User: The target is a DUF3783 domain-containing protein from Lachnoclostridium, possibly just one domain of it.

Target sequence: MKKILLFQMDNPLKVKQAIATMRLRVESIPNEKFNITIDSLINGSKEEEAPYSGEIPQGSLLLMCGLNNTEIDQVLYRLRSQKITTTYKAVLTQTNQGWNALELYKEMEKERQEIEARKNN

Starting nanobody, numbered sequentially rather than by an antibody scheme: QVQLVESGGGLVQAGGSLRLSCAASGSNFSEGNMGWYRQAPGKERELVAAILRDGTANYADSVKGRFTISRDNAKNTVYLQMNSLKPEDTAVYYCNFEVLLSTRLLSGFVDYWGKGTPVTVSS

In silico complex, binder last:
Amino acid sequence: MKKILLFQMDNPLKVKQAIATMRLRVESIPNEKFNITIDSLINGSKEEEAPYSGEIPQGSLLLMCGLNNTEIDQVLYRLRSQKITTTYKAVLTQTNQGWNALELYKEMEKERQEIEARKNN
Amino acid sequence: QVQLVESGGGLVQAGGSLRLSCAASGSNFSEGNMGWYRQAPGKERELVAAILRDGTANYADSVKGRFTISRDNAKNTVYLQMNSLKPEDTAVYYCNFEVLLSTRLLSGFVDYWGKGTPVTVSS
Repeated sequence: MKKILLFQMDNPLKVKQAIATMRLRVESIPNEKFNITIDSLINGSKEEEAPYSGEIPQGSLLLMCGLNNTEIDQVLYRLRSQKITTTYKAVLTQTNQGWNALELYKEMEKERQEIEARKNN
Repeated sequence: QVQLVESGGGLVQAGGSLRLSCAASGSNFSEGNMGWYRQAPGKERELVAAILRDGTANYADSVKGRFTISRDNAKNTVYLQMNSLKPEDTAVYYCNFEVLLSTRLLSGFVDYWGKGTPVTVSS
């Protein structure tokens, strides 16, 4: 199923409005579910875990699930056109679907820092 | 290492035309989306035009019909043809390249930006 998962987005409705004609599902994931794997969030599986109440990573994250390249590019354009920013933007992969949001944030920040280091060299 | 270099800016009278170019090294433009942004003094940087991987061109309402974005993948270059220029188009114009960087573990998007090329439209 084609979905966009939003983590800590200030205005999820603006995202929905920007891409309304694309017929994509947009779901905001509350912080209590940051310990649930992305796979489980997408499929609606019933993981019987206590709500997460630990430290919350900084920044917003947008995760595109099951979109083809044309759809991805159109989403990116529409967000830019409406001045919607996120700290991180990612595509669902077979590897990262097994992570929870905490792991995803950690790995995205590692990648961002490594890319910034390369740009300065 | 992706590097973007803009050229073609300058001073032009209202009603005139300019053609901006942005050449990239260290990347293949066909693998990402390119755009032109502008920032006037005291204002936020705004998207002017974008050309997507499939060749689809998109424009801000303020420039539609006057500006044309195109690219030449063989030259790794994106262009912005600016016609019927107005004083309101005065800004520093930036080239942007947004690309998916995929590793074994992660697929995330990265932005690369040029240093900008100033455009001044006098009345």

Where is the site?

Model: It spans target helices bearing Asp73, Tyr77, Arg80 and Met108, and a strand bearing Lys89 and Val91. The binder's CDR3 follows that strand, while CDR2 sits near the target's Asp73 and Tyr77. Every structure and binding effect here is computed, not measured.

User: What do L106F, S107I and G108R do together?

Model: Predicted binding is much weaker. Phe106 loses leucine's contact with target Trp99, and residue 107's backbone pairing moves from target Val91 to Lys89. Arg108 also lies near the target's Lys119, where like charges may repel.

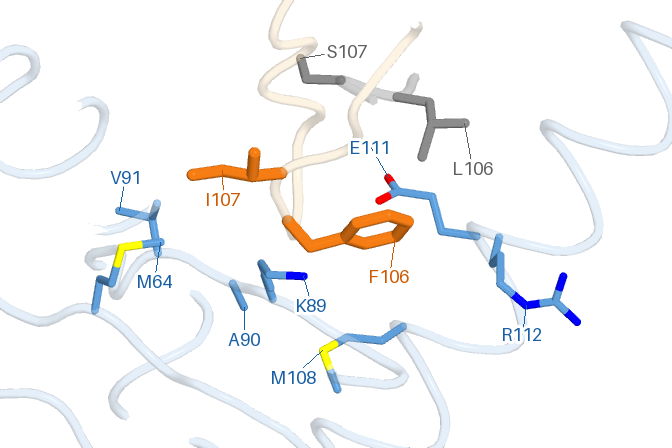
L106F and S107I near target Lys89, Val91 and Met108, with the old binder overlaid on the new pose: old side chains gray, new orange, target residues blue. Each close-up shows one of several predicted models, with close polar atoms joined by dashes; the description keeps to bonds found in a majority of the models.

User: And L52F with L105R?

Model: The modelled interface deteriorates. Phe52 adds contact with target Tyr77. Arg105 trades the target's Thr95 and Trp99 for salt bridges to Glu107 and Glu114, but approaches its positive Lys110, which may offset the gain.

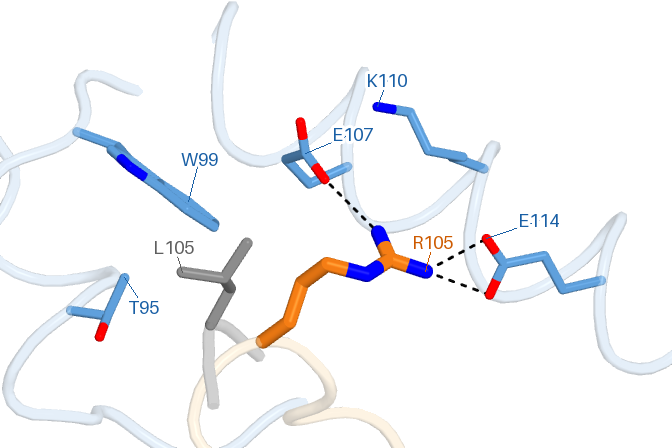
L105R with target Trp99, Glu107, Lys110 and Glu114.

User: How about D54Q and E98M?

Model: The pair is predicted to be harmful. Gln54 gains a hydrogen bond to target Thr70, but neutral Met98 cannot keep glutamate's salt bridges to target Arg80 and Lys89, a plausible cost.

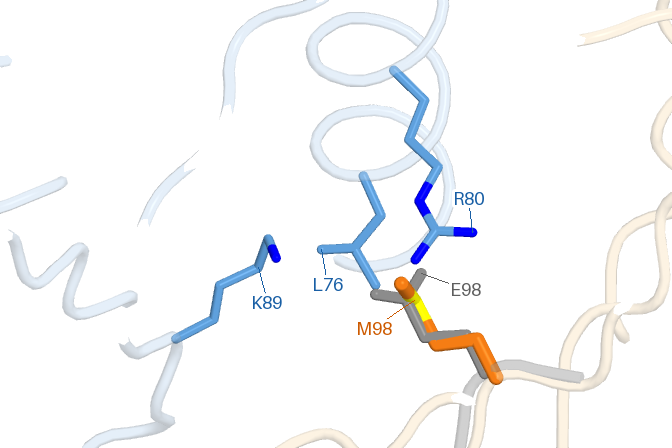
E98M with target Leu76, Arg80 and Lys89.

User: What about D54Y plus Y112Q?

Model: Predicted affinity decreases sharply. Tyr54 hydrogen-bonds to target Asn69, but Gln112 only grazes target Lys119, where tyrosine rested. The binder shifts, and its Asn33 loses a hydrogen bond to target Asp73.

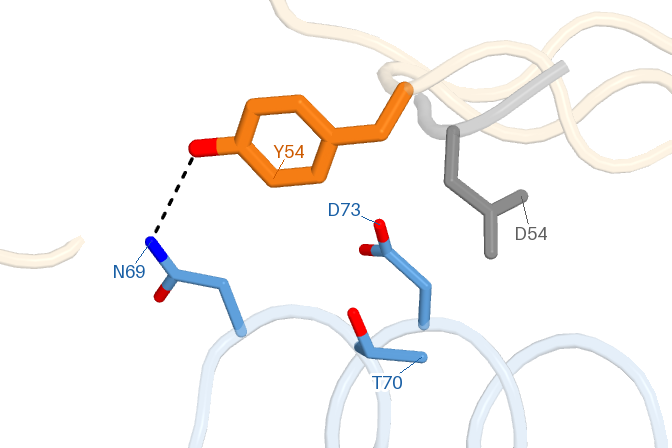
D54Y with target Asn69, Thr70 and Asp73.

User: Suppose we combine R53Q, L105S and D111P.

Model: This mutant is expected to be a much weaker binder. Its placement is too uncertain to describe new contacts. The replacements remove side chains that formed salt bridges with target Asp73 and Arg80 and leaned against target Trp99.

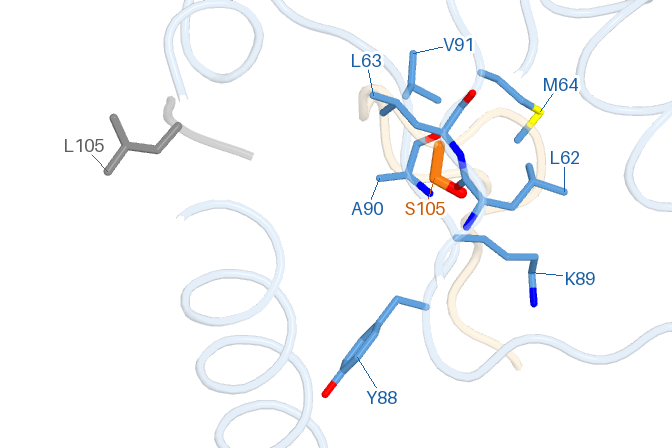
L105S, with the mutant overlaid on the earlier pose, shown with target Met64, Tyr88, Lys89 and Val91.

User: What happens with L105R, L106V and G108L?

Model: Predicted binding is stronger, and this becomes the parent sequence. Arg105 keeps contact with target Trp99 while forming a salt bridge to Glu107, and Val106 preserves leucine's partners. Leu108 nestles against the target's Tyr88, Ala90, Met108 and Arg112, probably filling space that glycine left empty, though no replacement is isolated.

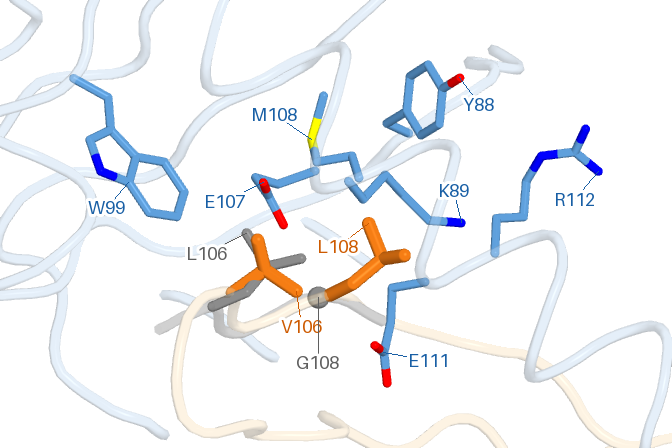
L106V and G108L with target Tyr88, Trp99, Met108 and Arg112.

User: On that parent, what do R53I and Y59L do?

Model: They are predicted to be very harmful. Ile53 gives up arginine's salt bridge to target Asp73 and its contact with Asn69. Binder position 59 has little contact before or after, so the lost charge is the likelier cause.

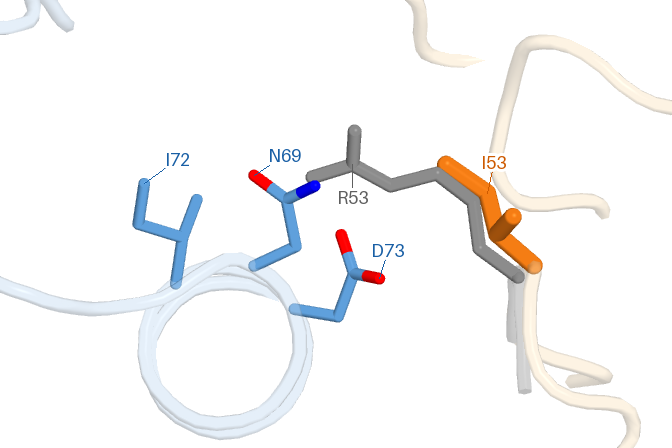
R53I with target Asn69, Ile72 and Asp73.

User: And N58Y with F109W?

Model: Predicted affinity is essentially unchanged, so the parent sequence stays. Tyr58 adds a hydrogen bond to target Gln74. Trp109 keeps the backbone bond to target Lys89 but loses phenylalanine's contacts with Met64 and Val91, so the effects may cancel.

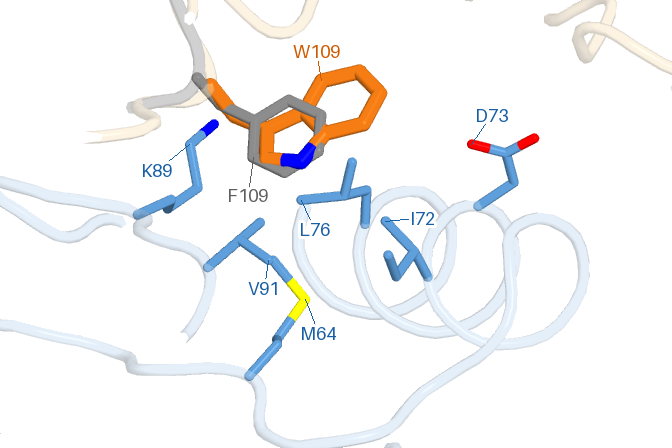
F109W with target Met64, Ile72, Leu76, Lys89 and Val91.

User: What if F109W comes with D54L and N58T?

Model: The modelled interface deteriorates greatly. Trp109 behaves as before, and Leu54, like aspartate, only brushes target Thr70. Thr58 lets go of target Tyr77, and binder Glu98 loses its salt bridge to target Lys89; both could matter.

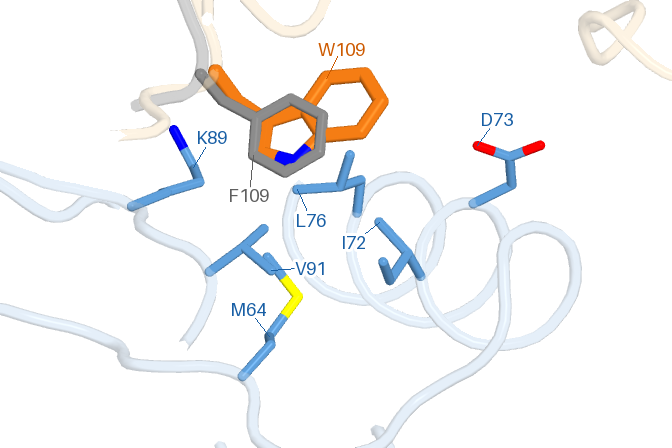
F109W with target Ile72, Leu76 and Lys89.

User: How do D54E and S107L fare?

Model: Predicted binding is far weaker. Glu54 has no lasting contact, while Leu107 retains the backbone bond to target Val91 and adds contact with Val91 and Thr93. Binder Arg105 nears target Lys110, but the contacts hardly explain so large a drop.

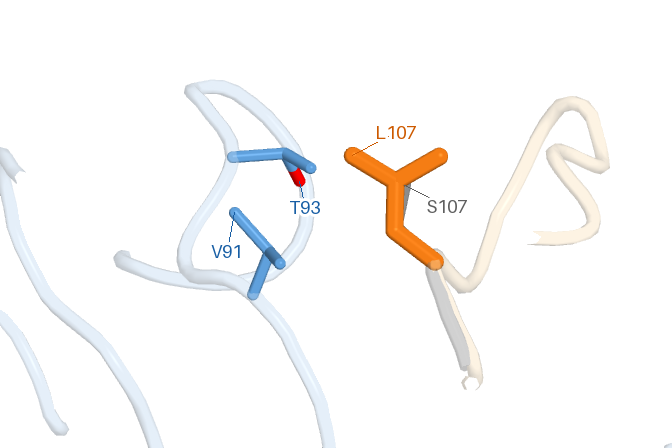
S107L with target Val91 and Thr93.

User: What about N33K, L100R and R104P?

Model: A much weaker binder is expected. Lys33 loses asparagine's hydrogen bond to target Asp73 and sits near the like-charged Arg80. Arg100 and Pro104 gain hydrogen bonds to target Asn69 and Thr95, but binder Ser107 loses its backbone pairing with target Val91.

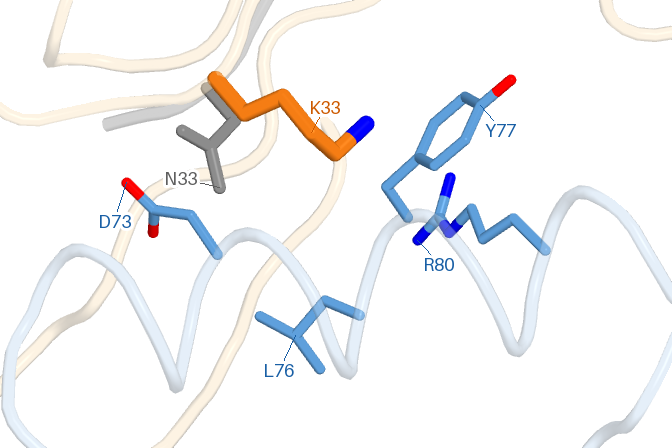
N33K with target Asp73, Tyr77 and Arg80.

User: And N58F plus S107V?

Model: Predicted affinity decreases. Phe58 still meets target Tyr77, and Val107 keeps its backbone bond while adding contact with target Val91 and Thr93. The contacts leave the decline unexplained.

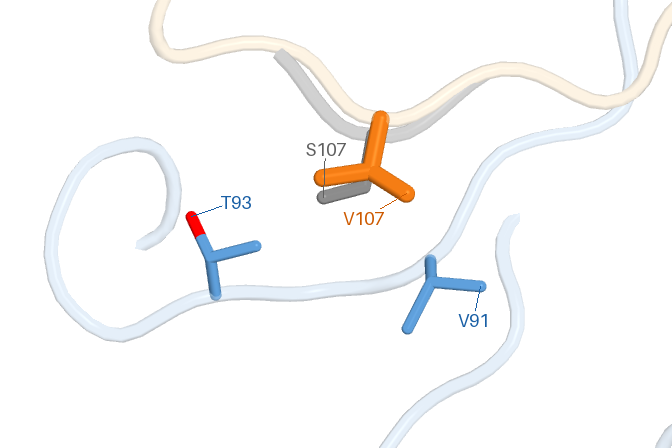
S107V with target Val91 and Thr93.

User: What comes of L52F with L101I?

Model: The modelled interface improves, and this mutant becomes the parent sequence. Leucine 52 reached only target Asp73, whereas the broader phenylalanine ring also covers Gln74 and Tyr77. Ile101 stays against target Ile115. L52F fared worse with L105R on the starting sequence, so its value may depend on context, or L101I may contribute.

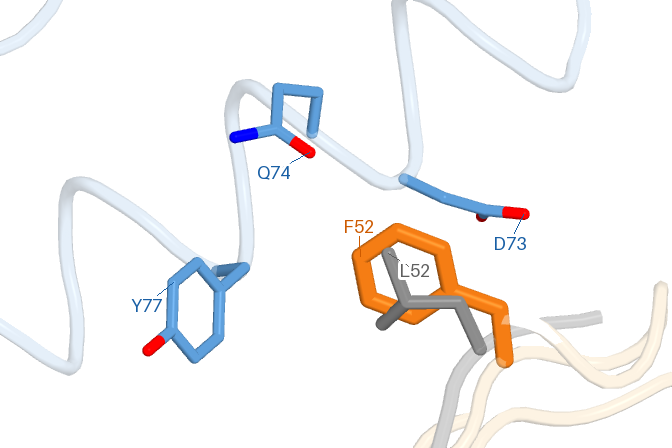
L52F with target Asp73, Gln74 and Tyr77.

User: From there, what do D111Y and Y112F do?

Model: Predicted binding is much weaker. Phe112 still rests against target Lys119, but Tyr111 swaps salt bridges with target Arg80 and Lys89 for neutral contacts with Lys89. Binder Glu98 also loses its bridge to that lysine, suggesting this basic patch needs acidic partners.

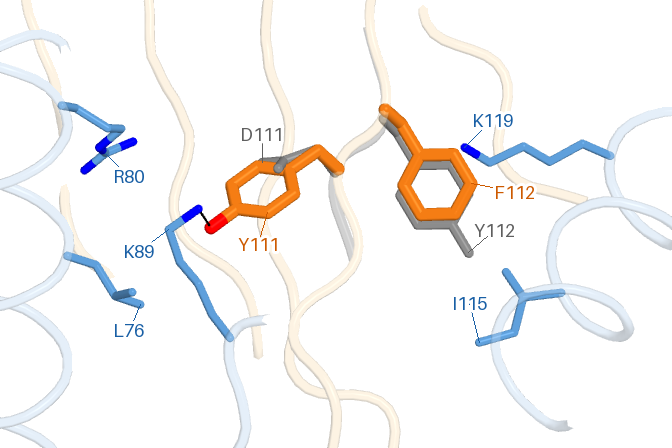
D111Y and Y112F with target Arg80, Lys89 and Lys119.

User: How about E98L and Y112Q?

Model: These are predicted to be strongly harmful. Leu98 still touches target Leu76 but forfeits the salt bridges to Arg80 and Lys89, and Gln112 largely lets go of target Lys119. Either loss could be responsible.

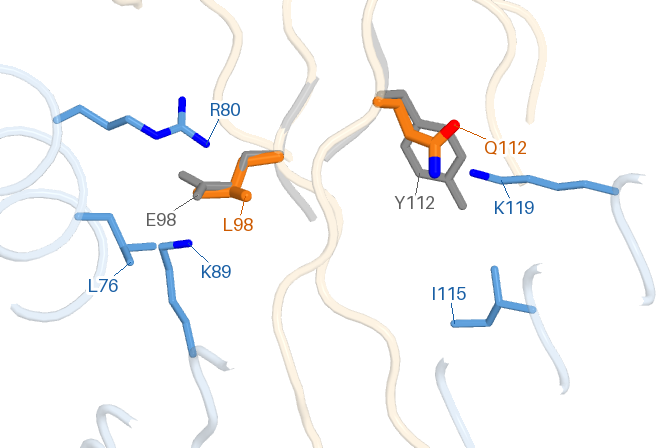
E98L and Y112Q with target Leu76, Arg80, Lys89 and Lys119.

User: And R105I, S107Q and F109D?

Model: Together they are predicted to be harmless, with no clear gain, so the parent sequence stays. Ile105 loses the salt bridge to target Glu107 but reaches Leu104 and, like Gln107, Thr93. Asp109 gives up target Met64 and Ile72 yet takes over Glu98's bridge to target Lys89, perhaps compensating.

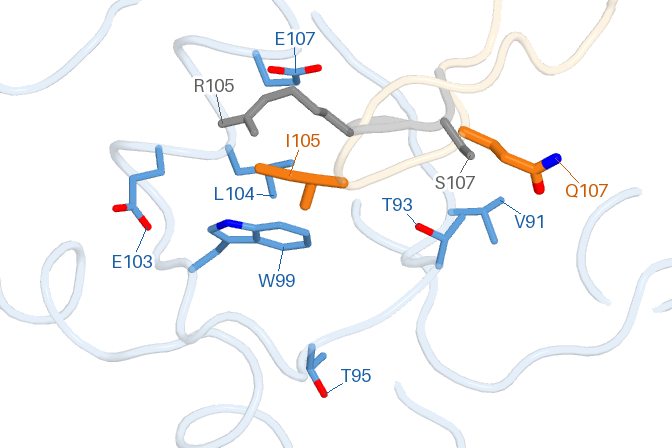
R105I and S107Q with target Thr93, Trp99, Leu104 and Glu107.

User: Which design is best overall?

Model: The one carrying L52F, L101I, L105R, L106V and G108L. It is expected to be a much stronger binder than the start, and its interface is modelled with confidence.

Final sequence: QVQLVESGGGLVQAGGSLRLSCAASGSNFSEGNMGWYRQAPGKERELVAAIFRDGTANYADSVKGRFTISRDNAKNTVYLQMNSLKPEDTAVYYCNFEVLISTRRVSLFVDYWGKGTPVTVSS

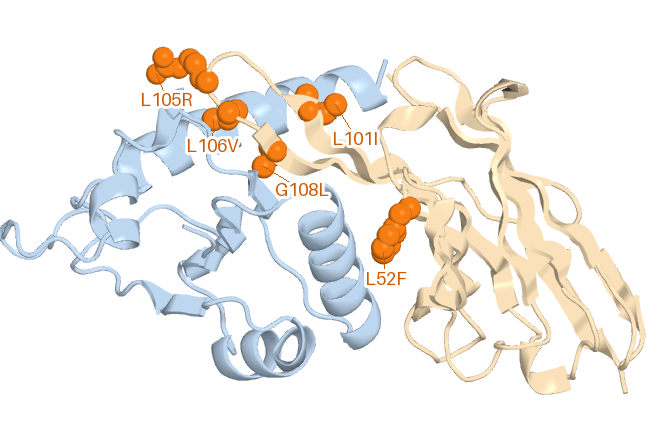
The final complex, with the target pale blue, the binder pale orange and side chains that differ from the start as orange spheres.

User: What does this target want from a binder?

Model: The predictions favor complementary charges: binder Glu98 and Asp111 facing target Arg80 and Lys89, and binder Arg53, with polar Asn33, facing target Asp73. They also favor CDR3 backbone pairing from binder positions 107 and 109 to target Val91 and Lys89.

Around this, they favor hydrophobic Val106 and Leu108 near target Trp99 and Met108, an aromatic ring at 52 near target Tyr77, and Tyr112 against target Lys119. Positions 105 and 109 appear more flexible, accepting arginine or isoleucine, and phenylalanine, tryptophan or aspartate, respectively, in some combinations.

The predictions argue against neutralizing binder positions 53, 98 or 111, or adding positive charge at 33 or 108. Mutants that replace Asp54 or put an aliphatic side chain at 107 also fare worse, for unclear reasons. Since replacements always come in groups, each single-position preference remains an inference.